# Side-chain substitutions in a minibinder against an ArsR-type domain

The target is an HTH arsR-type domain-containing protein, from a family of helix-turn-helix transcriptional regulators. Its binding site is mostly helical, with aromatic and small aliphatic side chains interspersed with polar and charged ones.

Target sequence: MLDRRLAETYAAWFRALADATRVQILNLLAEHPEPMTVGQIVERVPVGQSTVSAHLKVLAEARFVLSDKRGTATLYRVNQRCVSCFPSAADLVMGKTPAEVEAMLP

The starting binder has 67 residues in three helices: SMREVFRFMSREELEEIARDVRKAIKNFQMLLAELKRQGKEEFARFVEEIVEALKGIYRFIMRLLAS

Here is the predicted structure of the unmutated complex.
Amino acid sequence: MLDRRLAETYAAWFRALADATRVQILNLLAEHPEPMTVGQIVERVPVGQSTVSAHLKVLAEARFVLSDKRGTATLYRVNQRCVSCFPSAADLVMGKTPAEVEAMLP
Amino acid sequence: SMREVFRFMSREELEEIARDVRKAIKNFQMLLAELKRQGKEEFARFVEEIVEALKGIYRFIMRLLAS
Repeated sequence: MLDRRLAETYAAWFRALADATRVQILNLLAEHPEPMTVGQIVERVPVGQSTVSAHLKVLAEARFVLSDKRGTATLYRVNQRCVSCFPSAADLVMGKTPAEVEAMLP
Repeated sequence: SMREVFRFMSREELEEIARDVRKAIKNFQMLLAELKRQGKEEFARFVEEIVEALKGIYRFIMRLLAS
């Protein structure tokens, strides 16, 4: 039962990464030194505010991004702790080499 | 491990996951190419590691589907 839930979680993570704009947003947040508002993100991606908001919702539900409210603004940043819930791919995000991942495969 | 996680998935579920992983690989390969054009070599190498990890996962799933 717990293992099936984990498999569904990983499937949701891969689904979240299956969209090019969502990967672009993740890259932007990973490169940016500070958390960003939706408006700041919209200035740097080729889609409008409602689309950015929808993508951030998907990314937050998959736990790739975190949000924090500061007054009336919501700030988004990459979730470094999502690695604790990730499979071998998450280990590579934390700097493990491809050889270490290959050793985990049959 | 990924091996233990995926053994509960049906063939249809594994096929859907494989399609999503392939799309993720494509998306990160496009990002990698752009980072190289921008001269962001350190970040490009990080993204390349993500691409290689996703390729490993894809190969593993495809092997499960072939068995």

In the starting model, binder helix 1 lies against target D3, L6, A7 and Y10. Helix 2 runs along the target from A11 to N27, and helix 3 meets target F14 and E31. All structures and binding outcomes here are computed, with no measurements behind them. Each mutant is made from the running best and compared with it.

## 1. F43L

F43L, in binder helix 3, is strongly disfavored by the calculation. The phenylalanine rests against target E31, and with leucine there the binder cannot be placed reliably. The shorter, branched side chain may fail to span the gap to the target. The starting design remains the running best.

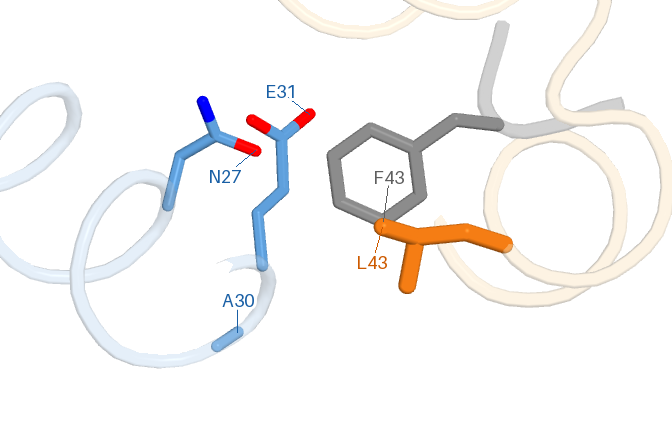
F43L, with the old side chain in gray, the new one in orange, and target N27, A30 and E31 in blue. Here and below, any dashes link polar atoms that lie close in one sampled model; only those that persist from model to model count as bonds in the text.

## 2. F28D

Computed binding goes down sharply with F28D in helix 2. The ring ordinarily covers target L17 and V23, and the mutant yields no trustworthy complex. A carboxylate would probably have to shed water against these hydrocarbon side chains without gaining a polar partner. Phenylalanine stays.

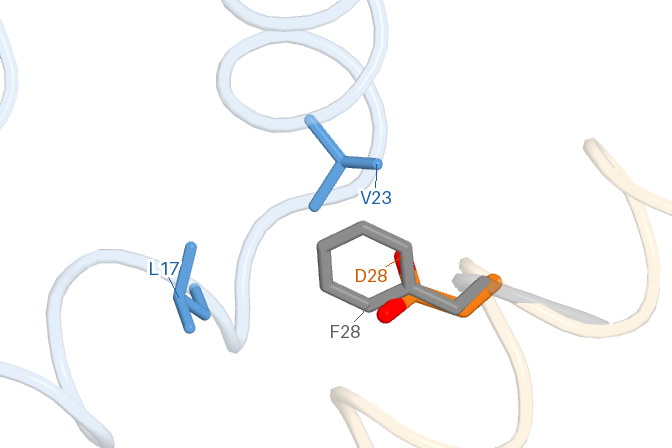
F28D laid onto the earlier design's pose, beside target L17 and V23.

## 3. M2Y

M2Y, near the start of helix 1, is predicted to be highly deleterious and is dropped. Methionine lies against target Y10, whereas the tyrosine mutant has no well-defined placement. A rigid, bulky ring may fit poorly where a flexible chain can adapt.

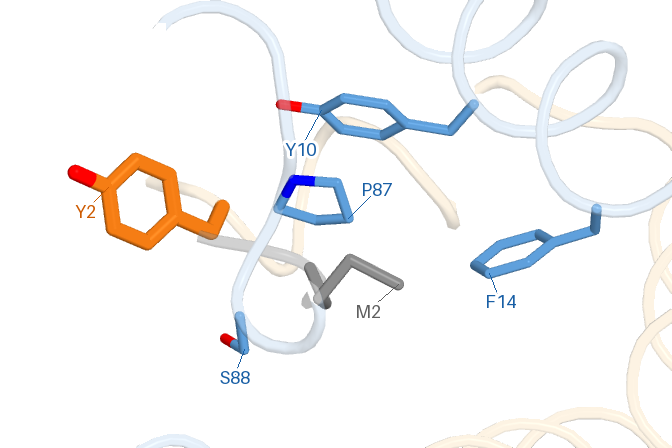
M2Y superimposed on the earlier design's pose, with target Y10, F14, P87 and S88.

## 4. L54I

The helix 3 mutant L54I is expected to be a far weaker binder. Leucine contacts target F14, and its isomer leaves the docking uncertain. Since size and hydrophobicity hardly change, shape is the likely issue: isoleucine branches next to the backbone and fills the space differently. Leucine is retained.

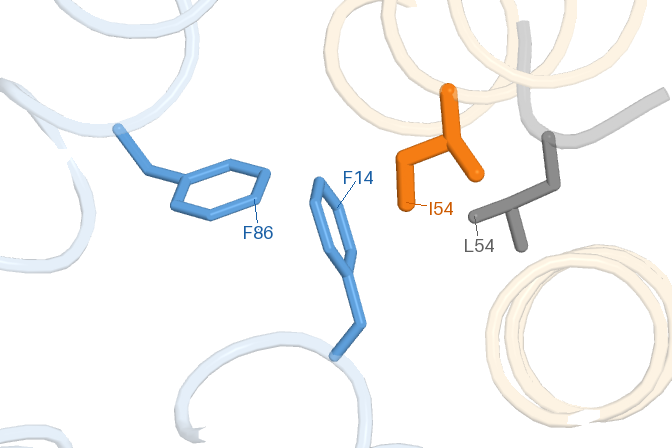
L54I beside target F14 and F86.

## 5. E34Q

With E34Q in helix 2, computed binding goes up. The glutamate has no persistent partner on the target, while glutamine grazes target Q24 and N27. Binder K40, already salt-bridged to target E31, now also packs against it. A neutral amide can both donate and accept hydrogen bonds, which may suit these neighboring amides better than a charge does. This mutant becomes the running best.

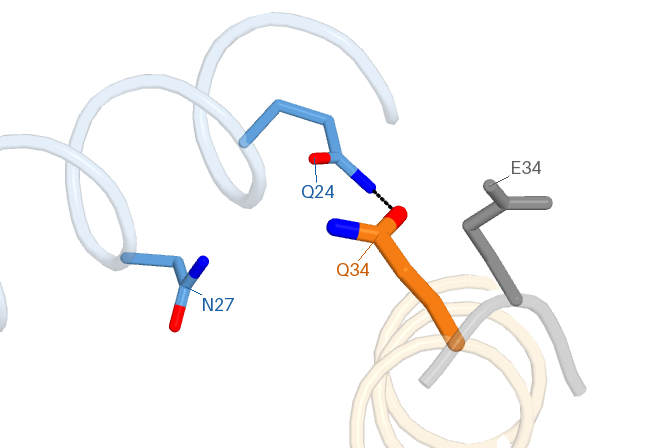
E34Q with target Q24 and N27.

## 6. V5D

The calculation heavily disfavors V5D in helix 1. Valine sits against target L6 and A7, but no dependable arrangement emerges with aspartate. The likely cost is a charge on a nonpolar patch, perhaps compounded by repulsion from nearby target D3. The binder keeps its valine.

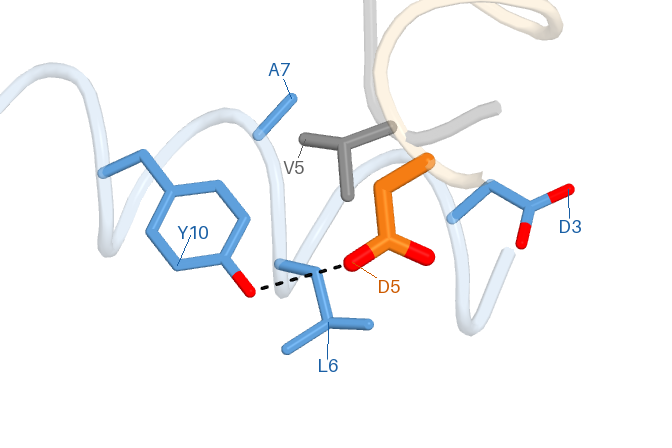
V5D among target D3, L6, A7 and Y10.

## 7. F6Y and N27G

Together, F6Y in helix 1 and N27G in helix 2 are predicted to be severely deleterious, and neither is kept. In the running best, binder F6 touches target Y10, while binder N27 hydrogen-bonds to the backbone of target L17 and contacts target A20 and V23. The double mutant cannot be positioned with confidence. Glycine removes the bonding amide and tends to loosen helices, making it a plausible cause, but the added tyrosine hydroxyl could also contribute.

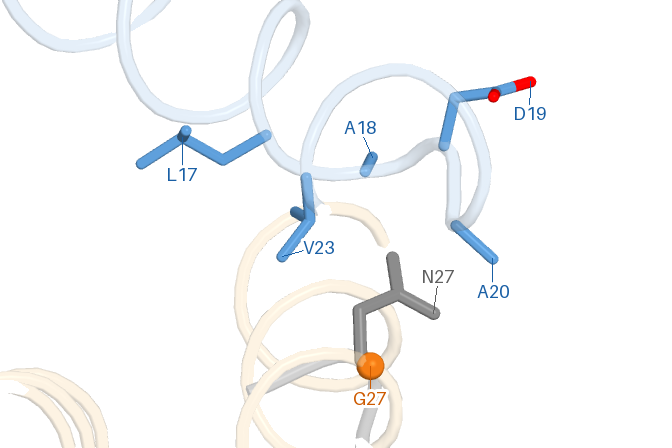
N27G overlaid on the earlier design's pose, near target L17, A20 and V23.

## 8. D20R

Reversing a helix 2 charge with D20R sends computed binding steeply down. The aspartate forms a salt bridge with target R15 and also lies against target F14 and A18. The mutant gives no reliable geometry to inspect, but arginine would presumably turn that attraction into repulsion while adding bulk. Aspartate remains.

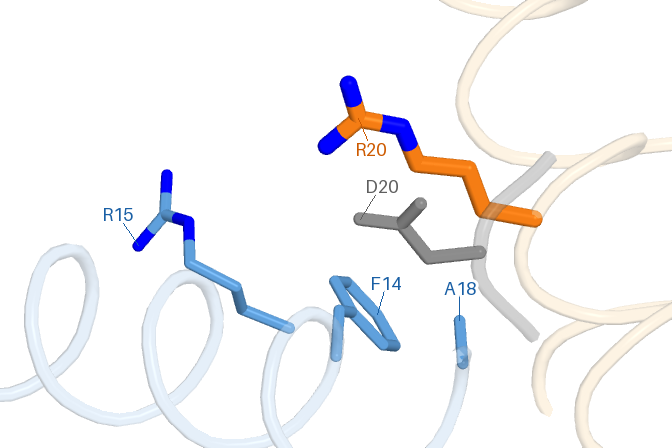
D20R alongside target F14, R15 and A18.

## 9. N27W

N27W in helix 2 is expected to give a much weaker binder and is set aside. The asparagine fits against target A20 and V23 while bonding to the backbone of target L17, and with tryptophan the binding mode is unresolved. An indole is probably too large to reproduce that close approach. The earlier glycine double mutant is also consistent with a need for a compact polar side chain here.

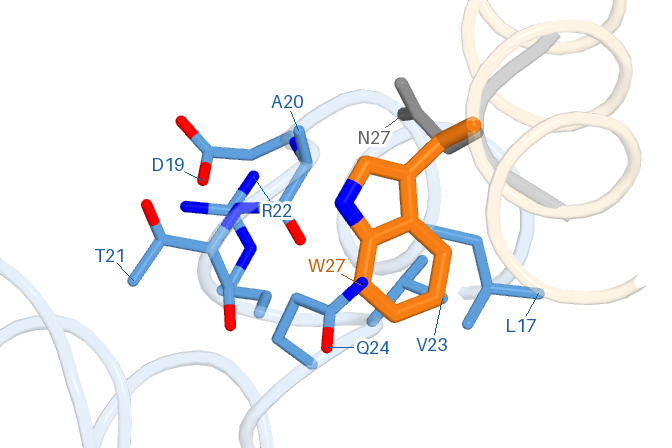
N27W placed on the earlier design's pose, with target residues including L17, A20, V23 and Q24.

## 10. F43W

F43W in helix 3 is favored by the calculation. Tryptophan keeps the phenylalanine's contacts with target A30 and E31 and adds a hydrogen bond to target N27. The binder shifts, bringing its V5 against target Y10. It gives up the backbone hydrogen bond between binder F8 and target R4, along with the packing of binder K40 on target E31 and binder I57 on target A90.

The indole offers reach and an NH donor, a combination that both phenylalanine and leucine lack, and this plausibly outweighs the losses. The running best now carries E34Q and F43W.

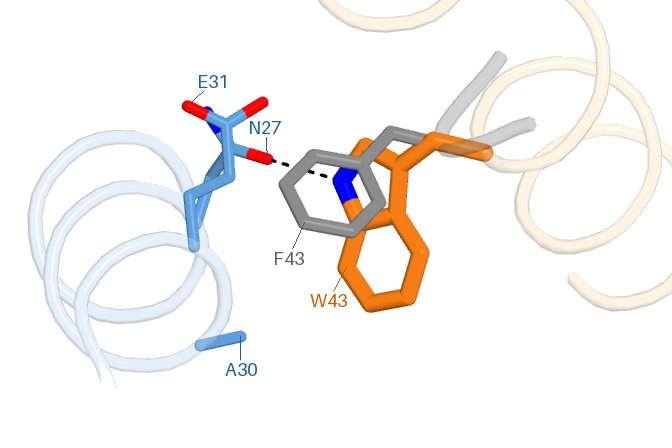
F43W next to target N27, A30 and E31.

## 11. K40L and L54F

Computed binding falls a long way when K40L, in the loop before helix 3, is combined with L54F, within that helix. Beforehand, binder K40 makes a salt bridge with target E31, and binder L54 nestles against target F14 and F86. Afterward there is no credible docking. Losing the charge pair could be responsible, as could crowding the target's rings with another ring, and this mutant cannot separate the two. Both substitutions are discarded.

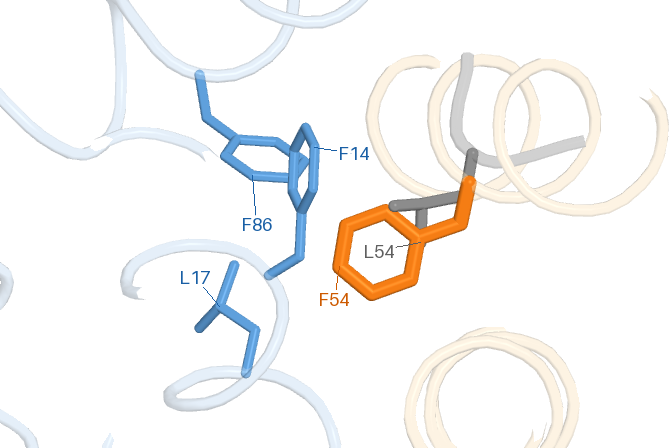
L54F with target F14, L17 and F86.

## 12. E49R

E49R in helix 3 is predicted to be neutral. Glutamate makes no lasting contact with the target, and arginine only brushes target S88. The position seems peripheral enough to take either charge, in contrast to binder D20. The running best is unchanged.

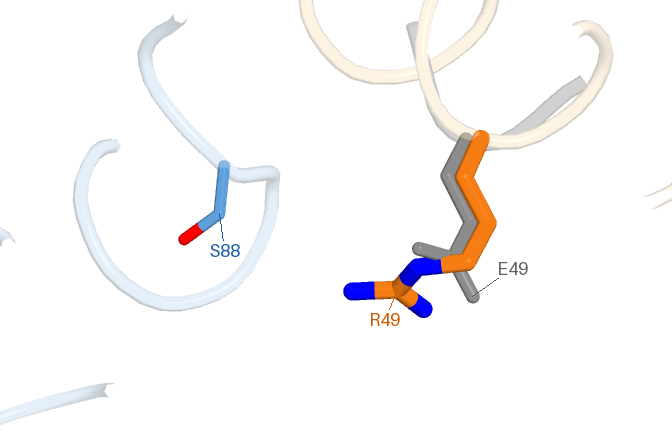
E49R near target S88.

## 13. M2A and I57V

Pairing M2A in helix 1 with I57V in helix 3 leaves computed binding about where it was. Binder M2, which by now rests on target L92, gives way to an alanine touching target V93. Valine preserves the isoleucine's contact with target F14 and adds target A90. The binder also moves, and its F6 meets target Y10.

That adjustment may compensate for the smaller side chains. At least in this pairing, binder position 2 tolerates trimming, although it did not accept tyrosine earlier. Neither substitution is carried forward.

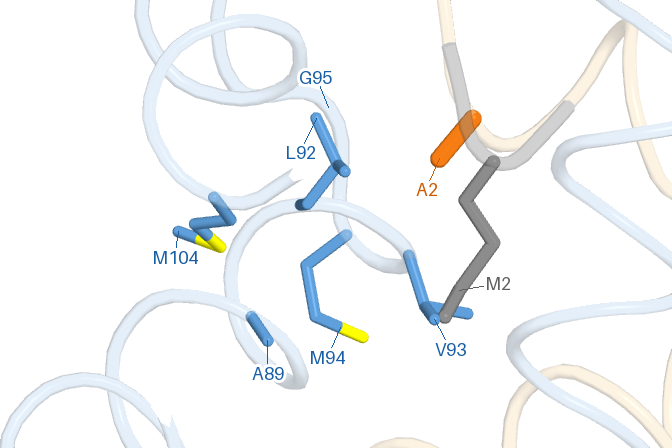
M2A with surrounding target residues, including L92, V93 and M94.

## 14. W43Y

The W43Y mutant, in helix 3, is expected to be a weaker binder. Tyrosine still lies against target E31 but loses the contact with target A30 and the hydrogen bond to target N27. New packing of binder M2 on target V93 and binder K40 on target E31 does not make up the difference. Tyrosine has a donor of its own, so the placement of that donor probably matters. Tryptophan stays in the running best.

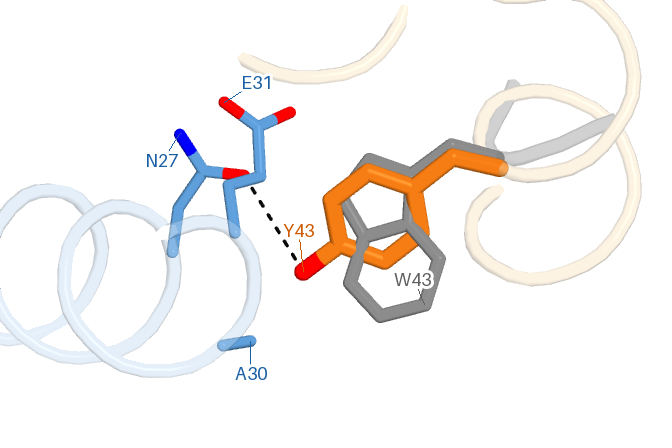
W43Y beside target N27, A30 and E31.

## 15. E4A

The calculation is essentially indifferent to E4A in helix 1. The binder repositions, but neither glutamate nor alanine engages the target consistently. Alanine suits a helix and appears to remove nothing the interface needs. The substitution is not adopted.

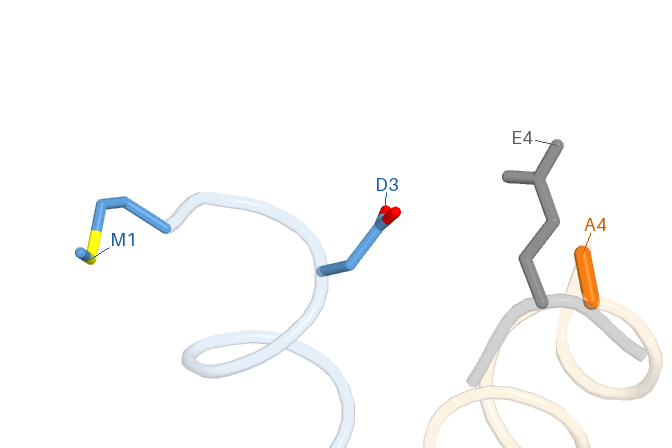
E4A near target M1 and D3.

## 16. F60A

F60A in helix 3 is predicted to be deleterious and is left out. Neither side chain holds a stable contact with the target. The complex rearranges, with binder F6 reaching target A7 and binder F8 regaining its backbone hydrogen bond to target R4. These contacts do not explain the decline, though the large ring may help support the binder's own fold.

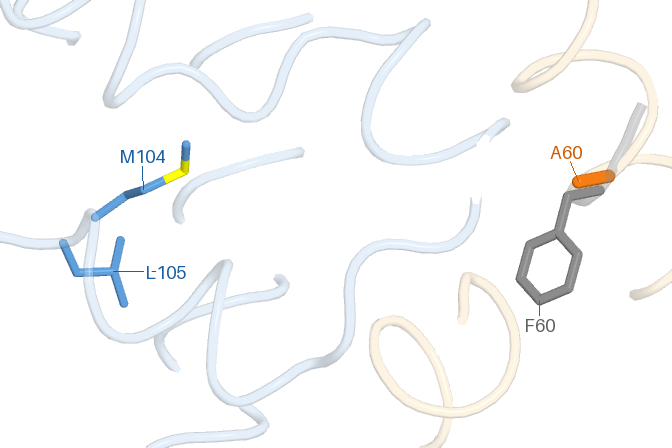
F60A with target M104 and L105.

## 17. W43R and R63E

W43R and R63E, both in helix 3, are jointly predicted to be beneficial. Binder R43 keeps the hydrogen bond to target N27 and the packing against target E31, but not the contact with target A30. Binder position 63 has no regular target partner before or after, and binder F6 gains contact with target Y10.

Like tryptophan, arginine carries a donor on a long side chain, and its charge may suit the neighborhood of target E31, although no salt bridge between them is modelled. R63E could act through overall charge or helix stability, so neither substitution can take the credit alone. Both enter the running best.

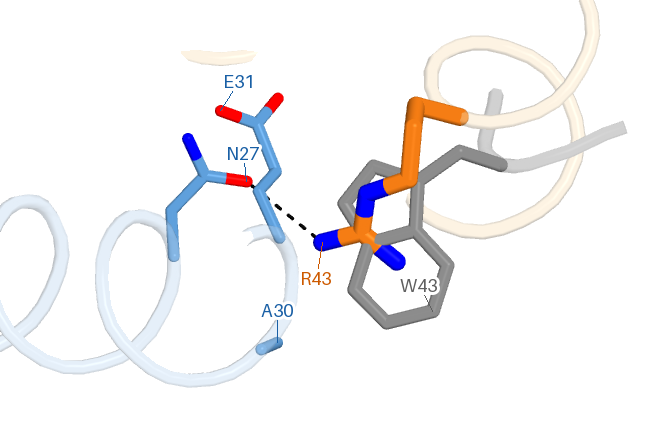
W43R alongside target N27, A30 and E31.

## The best design

The best design overall differs from the start by E34Q, F43R and R63E, and it is expected to be a far stronger binder.

Its sequence: SMREVFRFMSREELEEIARDVRKAIKNFQMLLAQLKRQGKEERARFVEEIVEALKGIYRFIMELLAS

The interface is modelled with confidence. In it, binder Q34 hydrogen-bonds to target Q24, and binder E13 and E16 form salt bridges with target R4 and R15, respectively. Along helix 3, binder F46 covers target V83 and P87, while binder I50 meets target F86.

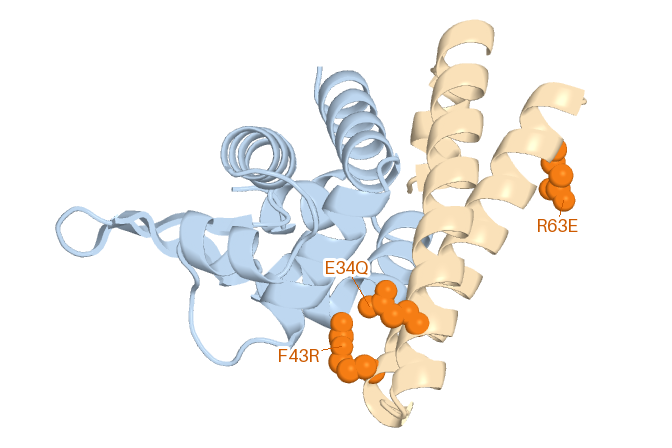
The final complex, with the target in pale blue, the binder in pale orange, and side chains that differ from the start as orange spheres.

## What this target wants from a binder

The predictions favor a closely fitted nonpolar face: binder V5 against target L6, A7 and Y10, binder F28 over target L17 and V23, and binder L54 on target F14. Binder I17, V21 and I57 also gather around that target ring.

Around this face, they favor specific polar partners: an acid at binder position 20 for target R15, a compact amide at binder 27 for the backbone of target L17, and a neutral amide at binder 34 for target Q24. Binder position 43 does best with a long side chain that hydrogen-bonds to target N27, either tryptophan or, alongside R63E, arginine. Binder K40 pairs with target E31, though its contribution is never isolated.

The calculations argue against aspartate at binder positions 5 and 28, charge reversal at 20, bulky rings at 2 and 27, isoleucine at 54, and leucine or tyrosine at 43. Binder positions 4 and 49 look permissive, but binder F60 is best kept large even though it has no steady hold on the target.